A phenylalanine on a helix of the bacterial ribosomal silencing factor RsfS meets all three CDRs and the framework of the starting nanobody. Every structure and binding effect here comes from computer prediction, not from the bench.

Target: MQTKEKKFVTLPTVDKVKAIIGWLEEKKARDIVAYDLAGQSPFAEALVIVTAGSVRHGQSLADHMLAMCNENNYEYLRMEGYQTGQWILVDLNDIIVNVFQPETRGLFKLESLWAKAPVLHDGRGEAAGGDDDL

Starting binder: QVQLQESGGGSVQPGGSLTLSCAASGYSISDYSMGWFRQAPGKENEGVAAIQAGDDSTTYADSVKGRFTISRDNAKDTVYLRMNSLKPEDTAIYYCASVRYDTITGSIYMYWGQGTQVTVSS

Backbone model:
Amino acid sequence: MQTKEKKFVTLPTVDKVKAIIGWLEEKKARDIVAYDLAGQSPFAEALVIVTAGSVRHGQSLADHMLAMCNENNYEYLRMEGYQTGQWILVDLNDIIVNVFQPETRGLFKLESLWAKAPVLHDGRGEAAGGDDDL
Amino acid sequence: QVQLQESGGGSVQPGGSLTLSCAASGYSISDYSMGWFRQAPGKENEGVAAIQAGDDSTTYADSVKGRFTISRDNAKDTVYLRMNSLKPEDTAIYYCASVRYDTITGSIYMYWGQGTQVTVSS
Repeated sequence: MQTKEKKFVTLPTVDKVKAIIGWLEEKKARDIVAYDLAGQSPFAEALVIVTAGSVRHGQSLADHMLAMCNENNYEYLRMEGYQTGQWILVDLNDIIVNVFQPETRGLFKLESLWAKAPVLHDGRGEAAGGDDDL
Repeated sequence: QVQLQESGGGSVQPGGSLTLSCAASGYSISDYSMGWFRQAPGKENEGVAAIQAGDDSTTYADSVKGRFTISRDNAKDTVYLRMNSLKPEDTAIYYCASVRYDTITGSIYMYWGQGTQVTVSS
């Protein structure tokens, strides 16, 4: 009996980015930015950068993203940096998601590496819902 | 084998100075951004300082600006953290990290050291 190959959704990358942003917003991620890497990198189509409020919050964002990818048949390849939580990379094949602690995001200046890439989404400065200090 | 090894930790009185070193083996750090992180007992890791690949631009946490200086010697595959005007709040295990982001593949290469203890007490 042959094992069937798992099928992944065939949506355009930009539509998957919109869904991923929504999943991150559901868990109150902050300062979400997405870049279009088409024409910049032949192996990755989009880059998403997000800030978490704590190490545990960042780990929860990554966990939620993996759960939603599994439910919606999005391809997941690997995760790096989960244990320390300072910079968590989630590789979704055509989309790379980076979850940072605030100081780490500023220290490594990831966004400056992609300064010439078109911006798909810029949520920097937006409120993360109504549970501040609650 | 790819490794980072910190050294230079120790005990010092408030106001004192220490220089930490982080030596890489098994790879060249010239294409990597290098950073220092620290973790006090019972607290989460926090970023301290970074020096970027390519242009060697530096970034510091607000709590250490003006007191700490990061530098690198690519010929020795070593990064340094010079810490001046040390405070008890600087007591922590200090970790070196190296990061390279492959702009062609989207891959990240991240390596962490074992840590070195810095204790600032009177």

Numbering runs sequentially along each chain, making that target residue Phe108. All mutations are in the binder, each variant built on the best design so far, the incumbent.

## Variant 1

How does p.Ser33Tyr stack up against the starting design on binding?

Prediction: Behind it. Ser33 in CDR1 rests against target Phe108, while the tyrosine variant has no reliable placement. A second ring may simply not fit here.

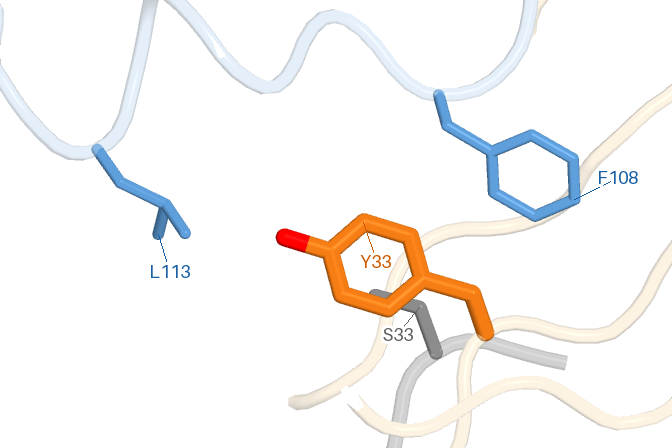
The p.Ser33Tyr site with target Phe108 and Leu113 (old side chain gray, new orange, target residues blue). Dashes in these pictures mark polar contacts in a single prediction; some don't hold up in repeat predictions, and the text doesn't count them.

## Variant 2

How is binding affected by p.Ala50Trp, p.Gln52Met, p.Ser57Glu and p.Tyr101Leu?

Prediction: Very negatively. In the incumbent's CDR2, Ala50 touches target Leu107 and Phe108, Gln52 hydrogen-bonds to that leucine's backbone, and Ser57 grazes target Lys109. CDR3's Tyr101 lies against target Leu110, Leu113 and Trp114. No dependable complex emerges afterward. Crowding or a lost hydrogen bond could be responsible, but no mutation can be singled out.

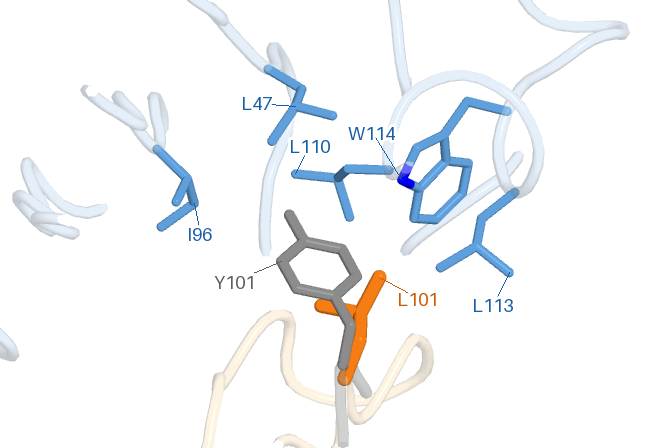
The p.Tyr101Leu site with target Leu110, Leu113 and Trp114.

## Variant 3

After p.Met34Ile, p.Gln52Thr, p.Ser57Pro and p.Ile104Val, does the nanobody bind more or less avidly?

Prediction: Far less avidly, it seems. Binder Met34 and Ser57 only brush the target, whereas Gln52 and the Ile104 backbone hydrogen-bond to target Leu107 and Ser41, respectively. The variant's placement is uncertain. Threonine may fall short of glutamine's reach, or proline may distort CDR2.

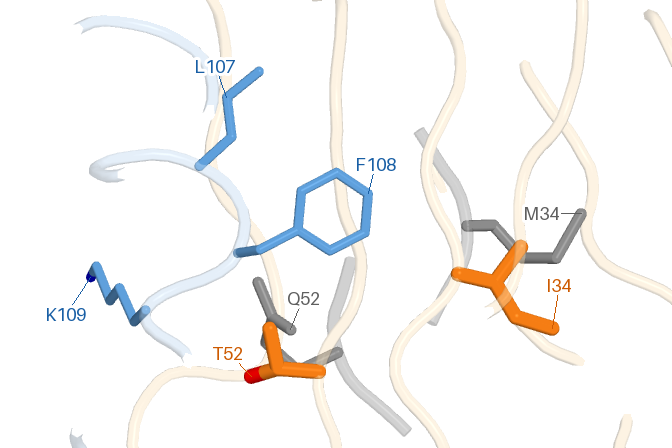
The p.Gln52Thr and p.Met34Ile sites with target Leu107, Phe108 and Lys109.

## Variant 4

How does p.Ile108Tyr compare with the incumbent on binding?

Prediction: Behind it. Binder Ile108 nestles against Trp87 and Leu89 on a target strand. With tyrosine, the model settles on no clear arrangement, perhaps because a rigid ring fits this surface less well.

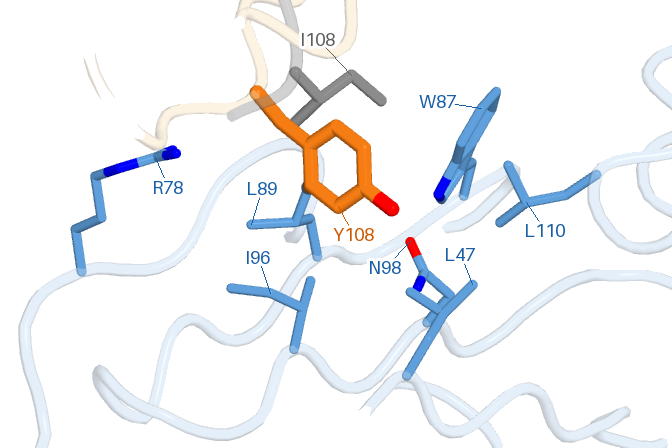
The p.Ile108Tyr site with target Trp87 and Leu89.

## Variant 5

How do p.Gly106Leu, p.Ser107Thr, p.Ile108Lys and p.Tyr109Thr affect binding?

Prediction: Positively, and all four are carried forward. Where binder Gly106 only skims the surface, leucine reaches target Leu37, Phe43, Ala44, Ile96 and Trp114. Binder Lys108 keeps isoleucine's contacts and adds a hydrogen bond to the target's Trp87 backbone.

Binder position 107 loses its hydrogen bond to target Arg78, and position 109 still makes no lasting contact. Elsewhere, binder Thr103 gains target Leu113, while binder Met110 leaves target Trp87. Covering a hydrophobic patch plausibly outweighs the losses, though the credit belongs to the set.

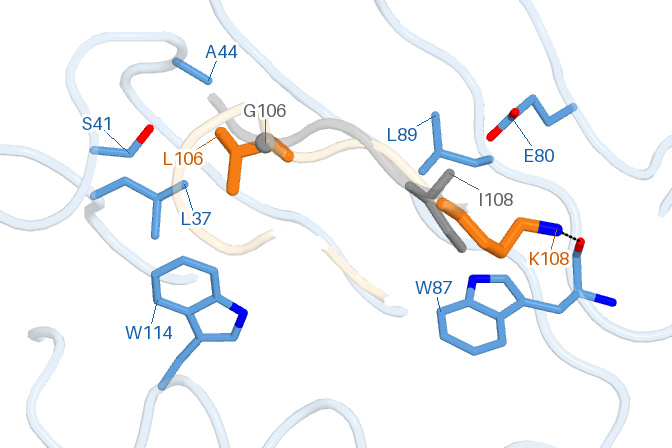
The p.Gly106Leu and p.Ile108Lys sites with target Leu37, Ala44, Trp87 and Trp114.

## Variant 6

Does p.Lys108Arg make binding more or less avid?

Prediction: Less avid, apparently. Arginine keeps the positive charge, the backbone hydrogen bond and the packing against target Trp87 and Leu89, so local contacts do not explain the decline. Farther off, binder Thr59 loses its hydrogen bond to target Leu107 and its contact with target Lys109, which may contribute.

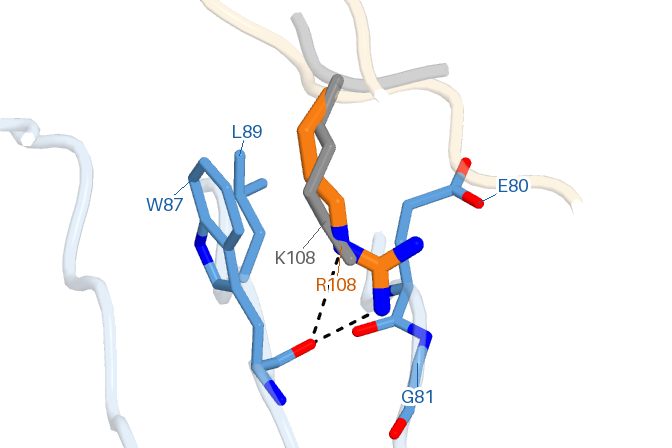
The p.Lys108Arg site with target Glu80, Trp87 and Leu89.

## Variant 7

Where do p.Ala50Ser, p.Val99Met, p.Thr103Leu and p.Ile104Phe leave binding relative to the incumbent?

Prediction: Far behind. Binder Ala50 and Val99 both touch target Phe108, Thr103 meets target Leu113 and Trp114, and Ile104 meets target Phe43. The variant cannot be placed reliably. Three larger side chains may overcrowd CDR3, and serine brings polarity to a greasy contact.

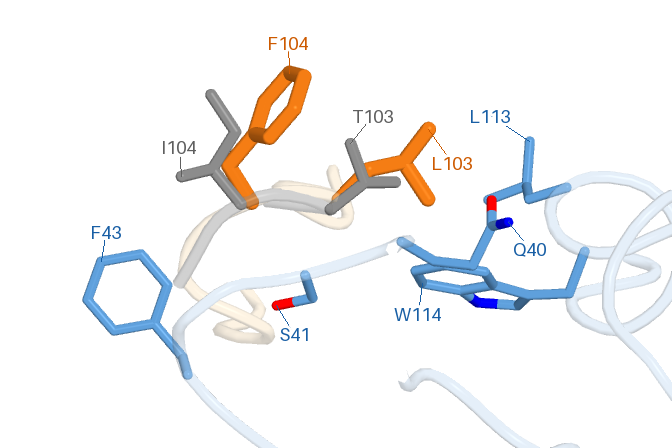
The p.Ile104Phe and p.Thr103Leu sites with target Phe43, Leu113 and Trp114.

## Variant 8

How is binding affected by p.Met34Gln, p.Thr103Val, p.Thr107Leu and p.Lys108Phe?

Prediction: Negatively. The new phenylalanine lies against target Glu80, Trp87 and Leu89 but lacks lysine's hydrogen bond, and valine only grazes target Leu113 and Trp114. The new leucine gains packing against target Leu89, while glutamine just brushes target Phe108. The added packing seems not to repay the losses.

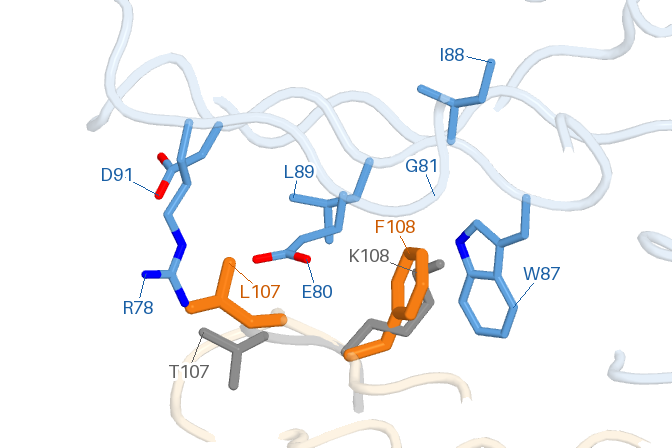
The p.Lys108Phe and p.Thr107Leu sites with target Glu80, Trp87 and Leu89.

## Variant 9

After p.Thr59Asn, does the nanobody bind more or less avidly?

Prediction: Much more avidly, it seems, and this becomes the incumbent. At this CDR2 position, both residues hydrogen-bond to the target's Leu107 backbone and touch its Leu107 and Lys109. The unchanged contacts leave the gain unexplained, although an amide might offer better bonding geometry than a hydroxyl.

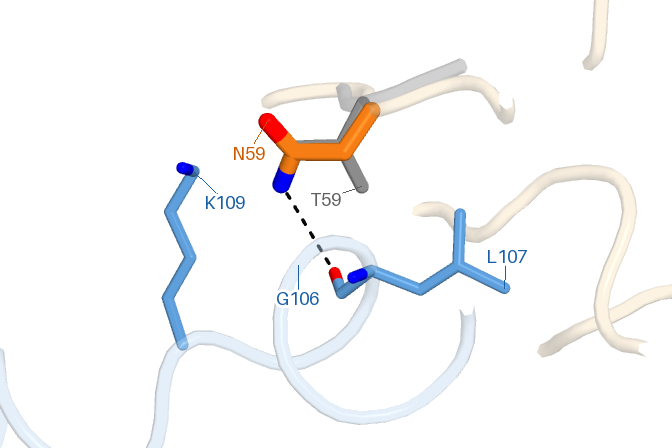
The p.Thr59Asn site with target Gly106, Leu107 and Lys109.

## Variant 10

How does p.Tyr101Asn stack up against the incumbent on binding?

Prediction: Far behind it. Binder Tyr101 spans target Trp87, Leu110 and Leu113, and asparagine yields no trustworthy complex. A short polar side chain probably cannot cover this broad hydrophobic surface.

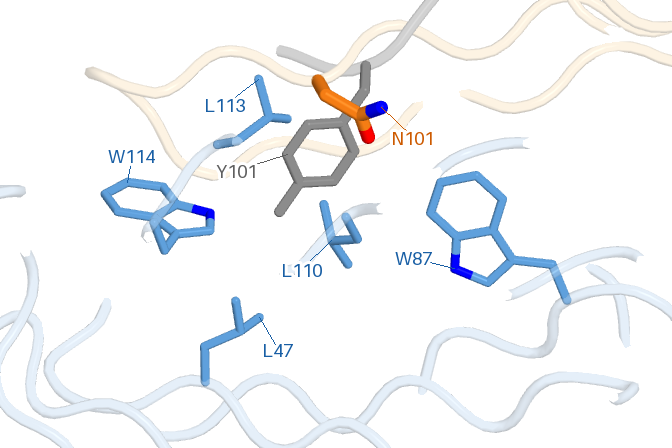
The p.Tyr101Asn site with target Trp87, Leu110 and Leu113.

## Variant 11

How is binding affected by p.Ile104Val?

Prediction: It isn't, really, so isoleucine stays. Valine preserves the contact with target Phe43 and the hydrogen bond to target Ser41. That bond uses the binder's backbone, which may explain why a small side-chain trim is tolerated.

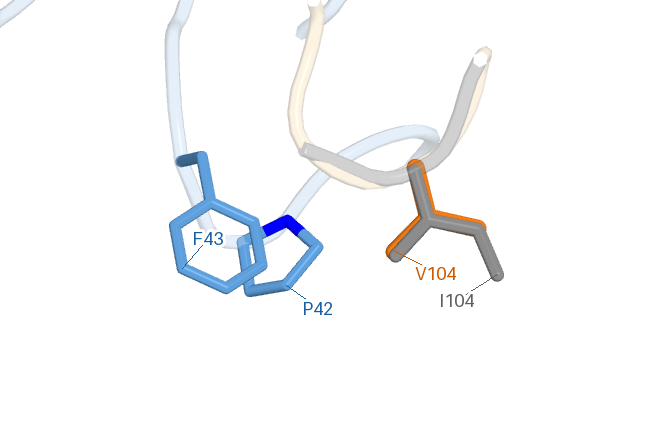
The p.Ile104Val site with target Pro42 and Phe43.

## Variant 12

With p.Ala50Val, is binding more or less avid?

Prediction: Apparently neither, and alanine stays. Valine still touches target Leu107 and Phe108. Binder Gln52 shifts its hydrogen bond from the backbone of the first to that of the second, and binder Glu44 loses one to target Arg56. The interface seems to absorb a little extra bulk.

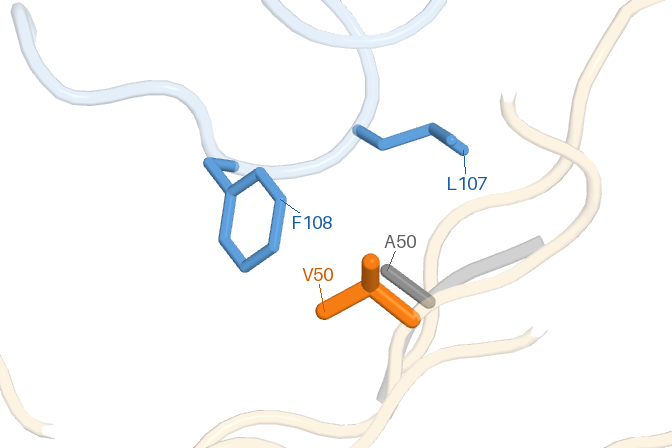
The p.Ala50Val site with target Leu107 and Phe108.

## Variant 13

How does p.Lys108Tyr compare with the incumbent on binding?

Prediction: Behind it. Tyrosine retains the packing and the hydrogen bond to the target's Trp87 backbone. In this incumbent, however, lysine also forms a salt bridge with target Glu80, and losing that charge pair is the likely cost.

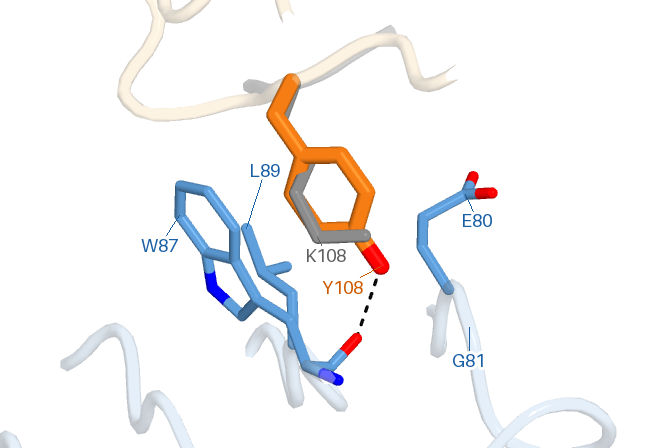
The p.Lys108Tyr site with target Glu80, Trp87 and Leu89.

## Variant 14

How do p.Gly35Val, p.Ile104Ser, p.Thr105Glu and p.Thr107Ile affect binding?

Prediction: Very negatively. Binder Ile104 and Thr105 lean on target Phe43, while Thr107 makes only glancing contact and Gly35 none that persists. The variant's position is unresolved. Serine and glutamate may suit that aromatic ring poorly, or valine may strain the nanobody's fold.

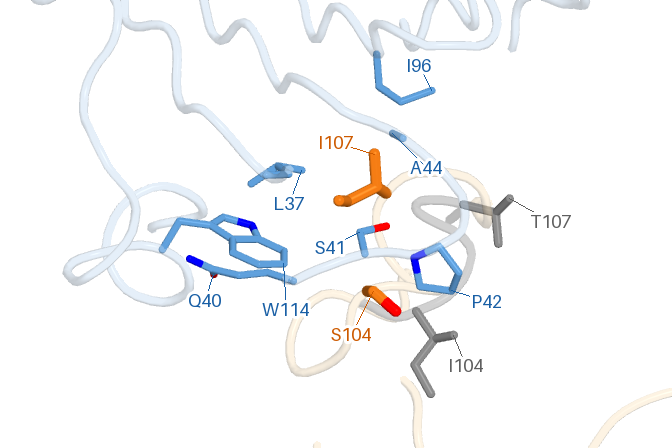
The p.Ile104Ser and p.Thr107Ile sites with target Ser41, Pro42 and Ala44.

## Variant 15

After p.Ala50Phe, p.Tyr101Trp, p.Thr103Val and p.Leu106Phe, does the nanobody bind more or less avidly?

Prediction: Far less avidly, it seems. All four original residues sit against hydrophobic target side chains, including Phe108, Leu113 and Trp114. No convincing complex forms after the mutations, possibly because three larger aromatics overfill occupied spaces.

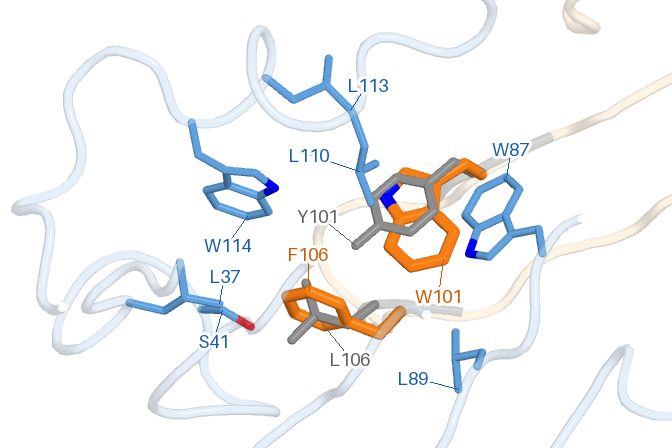
The p.Leu106Phe and p.Tyr101Trp sites with target Leu37, Trp87, Leu113 and Trp114.

## What RsfS wants

The best design combines p.Thr59Asn, p.Gly106Leu, p.Ser107Thr, p.Ile108Lys and p.Tyr109Thr, and is predicted to bind far better than the start.

Final binder: QVQLQESGGGSVQPGGSLTLSCAASGYSISDYSMGWFRQAPGKENEGVAAIQAGDDSTNYADSVKGRFTISRDNAKDTVYLRMNSLKPEDTAIYYCASVRYDTITLTKTMYWGQGTQVTVSS

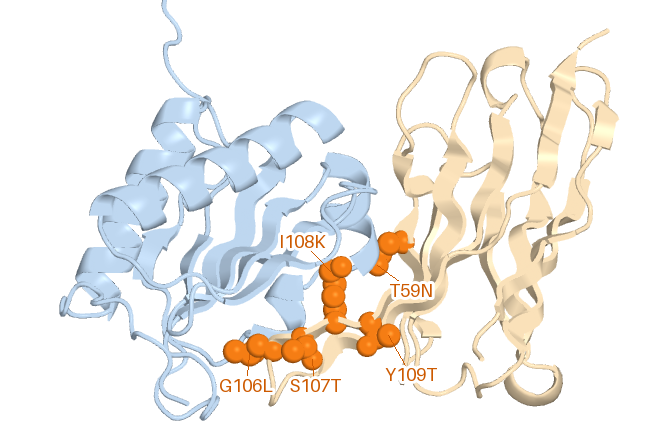
The final complex, with the target pale blue, the binder pale orange and mutated side chains as orange spheres.

In CDR3, the predictions favor Tyr101's ring across target Trp87, Leu110 and Leu113, and Lys108 for its combination of packing, hydrogen bonding and charge pairing with target Glu80. Aliphatic Leu106 covers the patch around target Leu37 and Ile96, though its contribution is never isolated. Binder position 104 accepts isoleucine or valine.

Around target Leu107 and Phe108, they favor small binder residues at 33 and 50, with the amides of Asn59 and, less certainly, Gln52 bonding to the target backbone. They disfavor tyrosine at binder position 33, a short polar residue at 101, arginine or aromatics at 108, and enlarging several already packed side chains at once.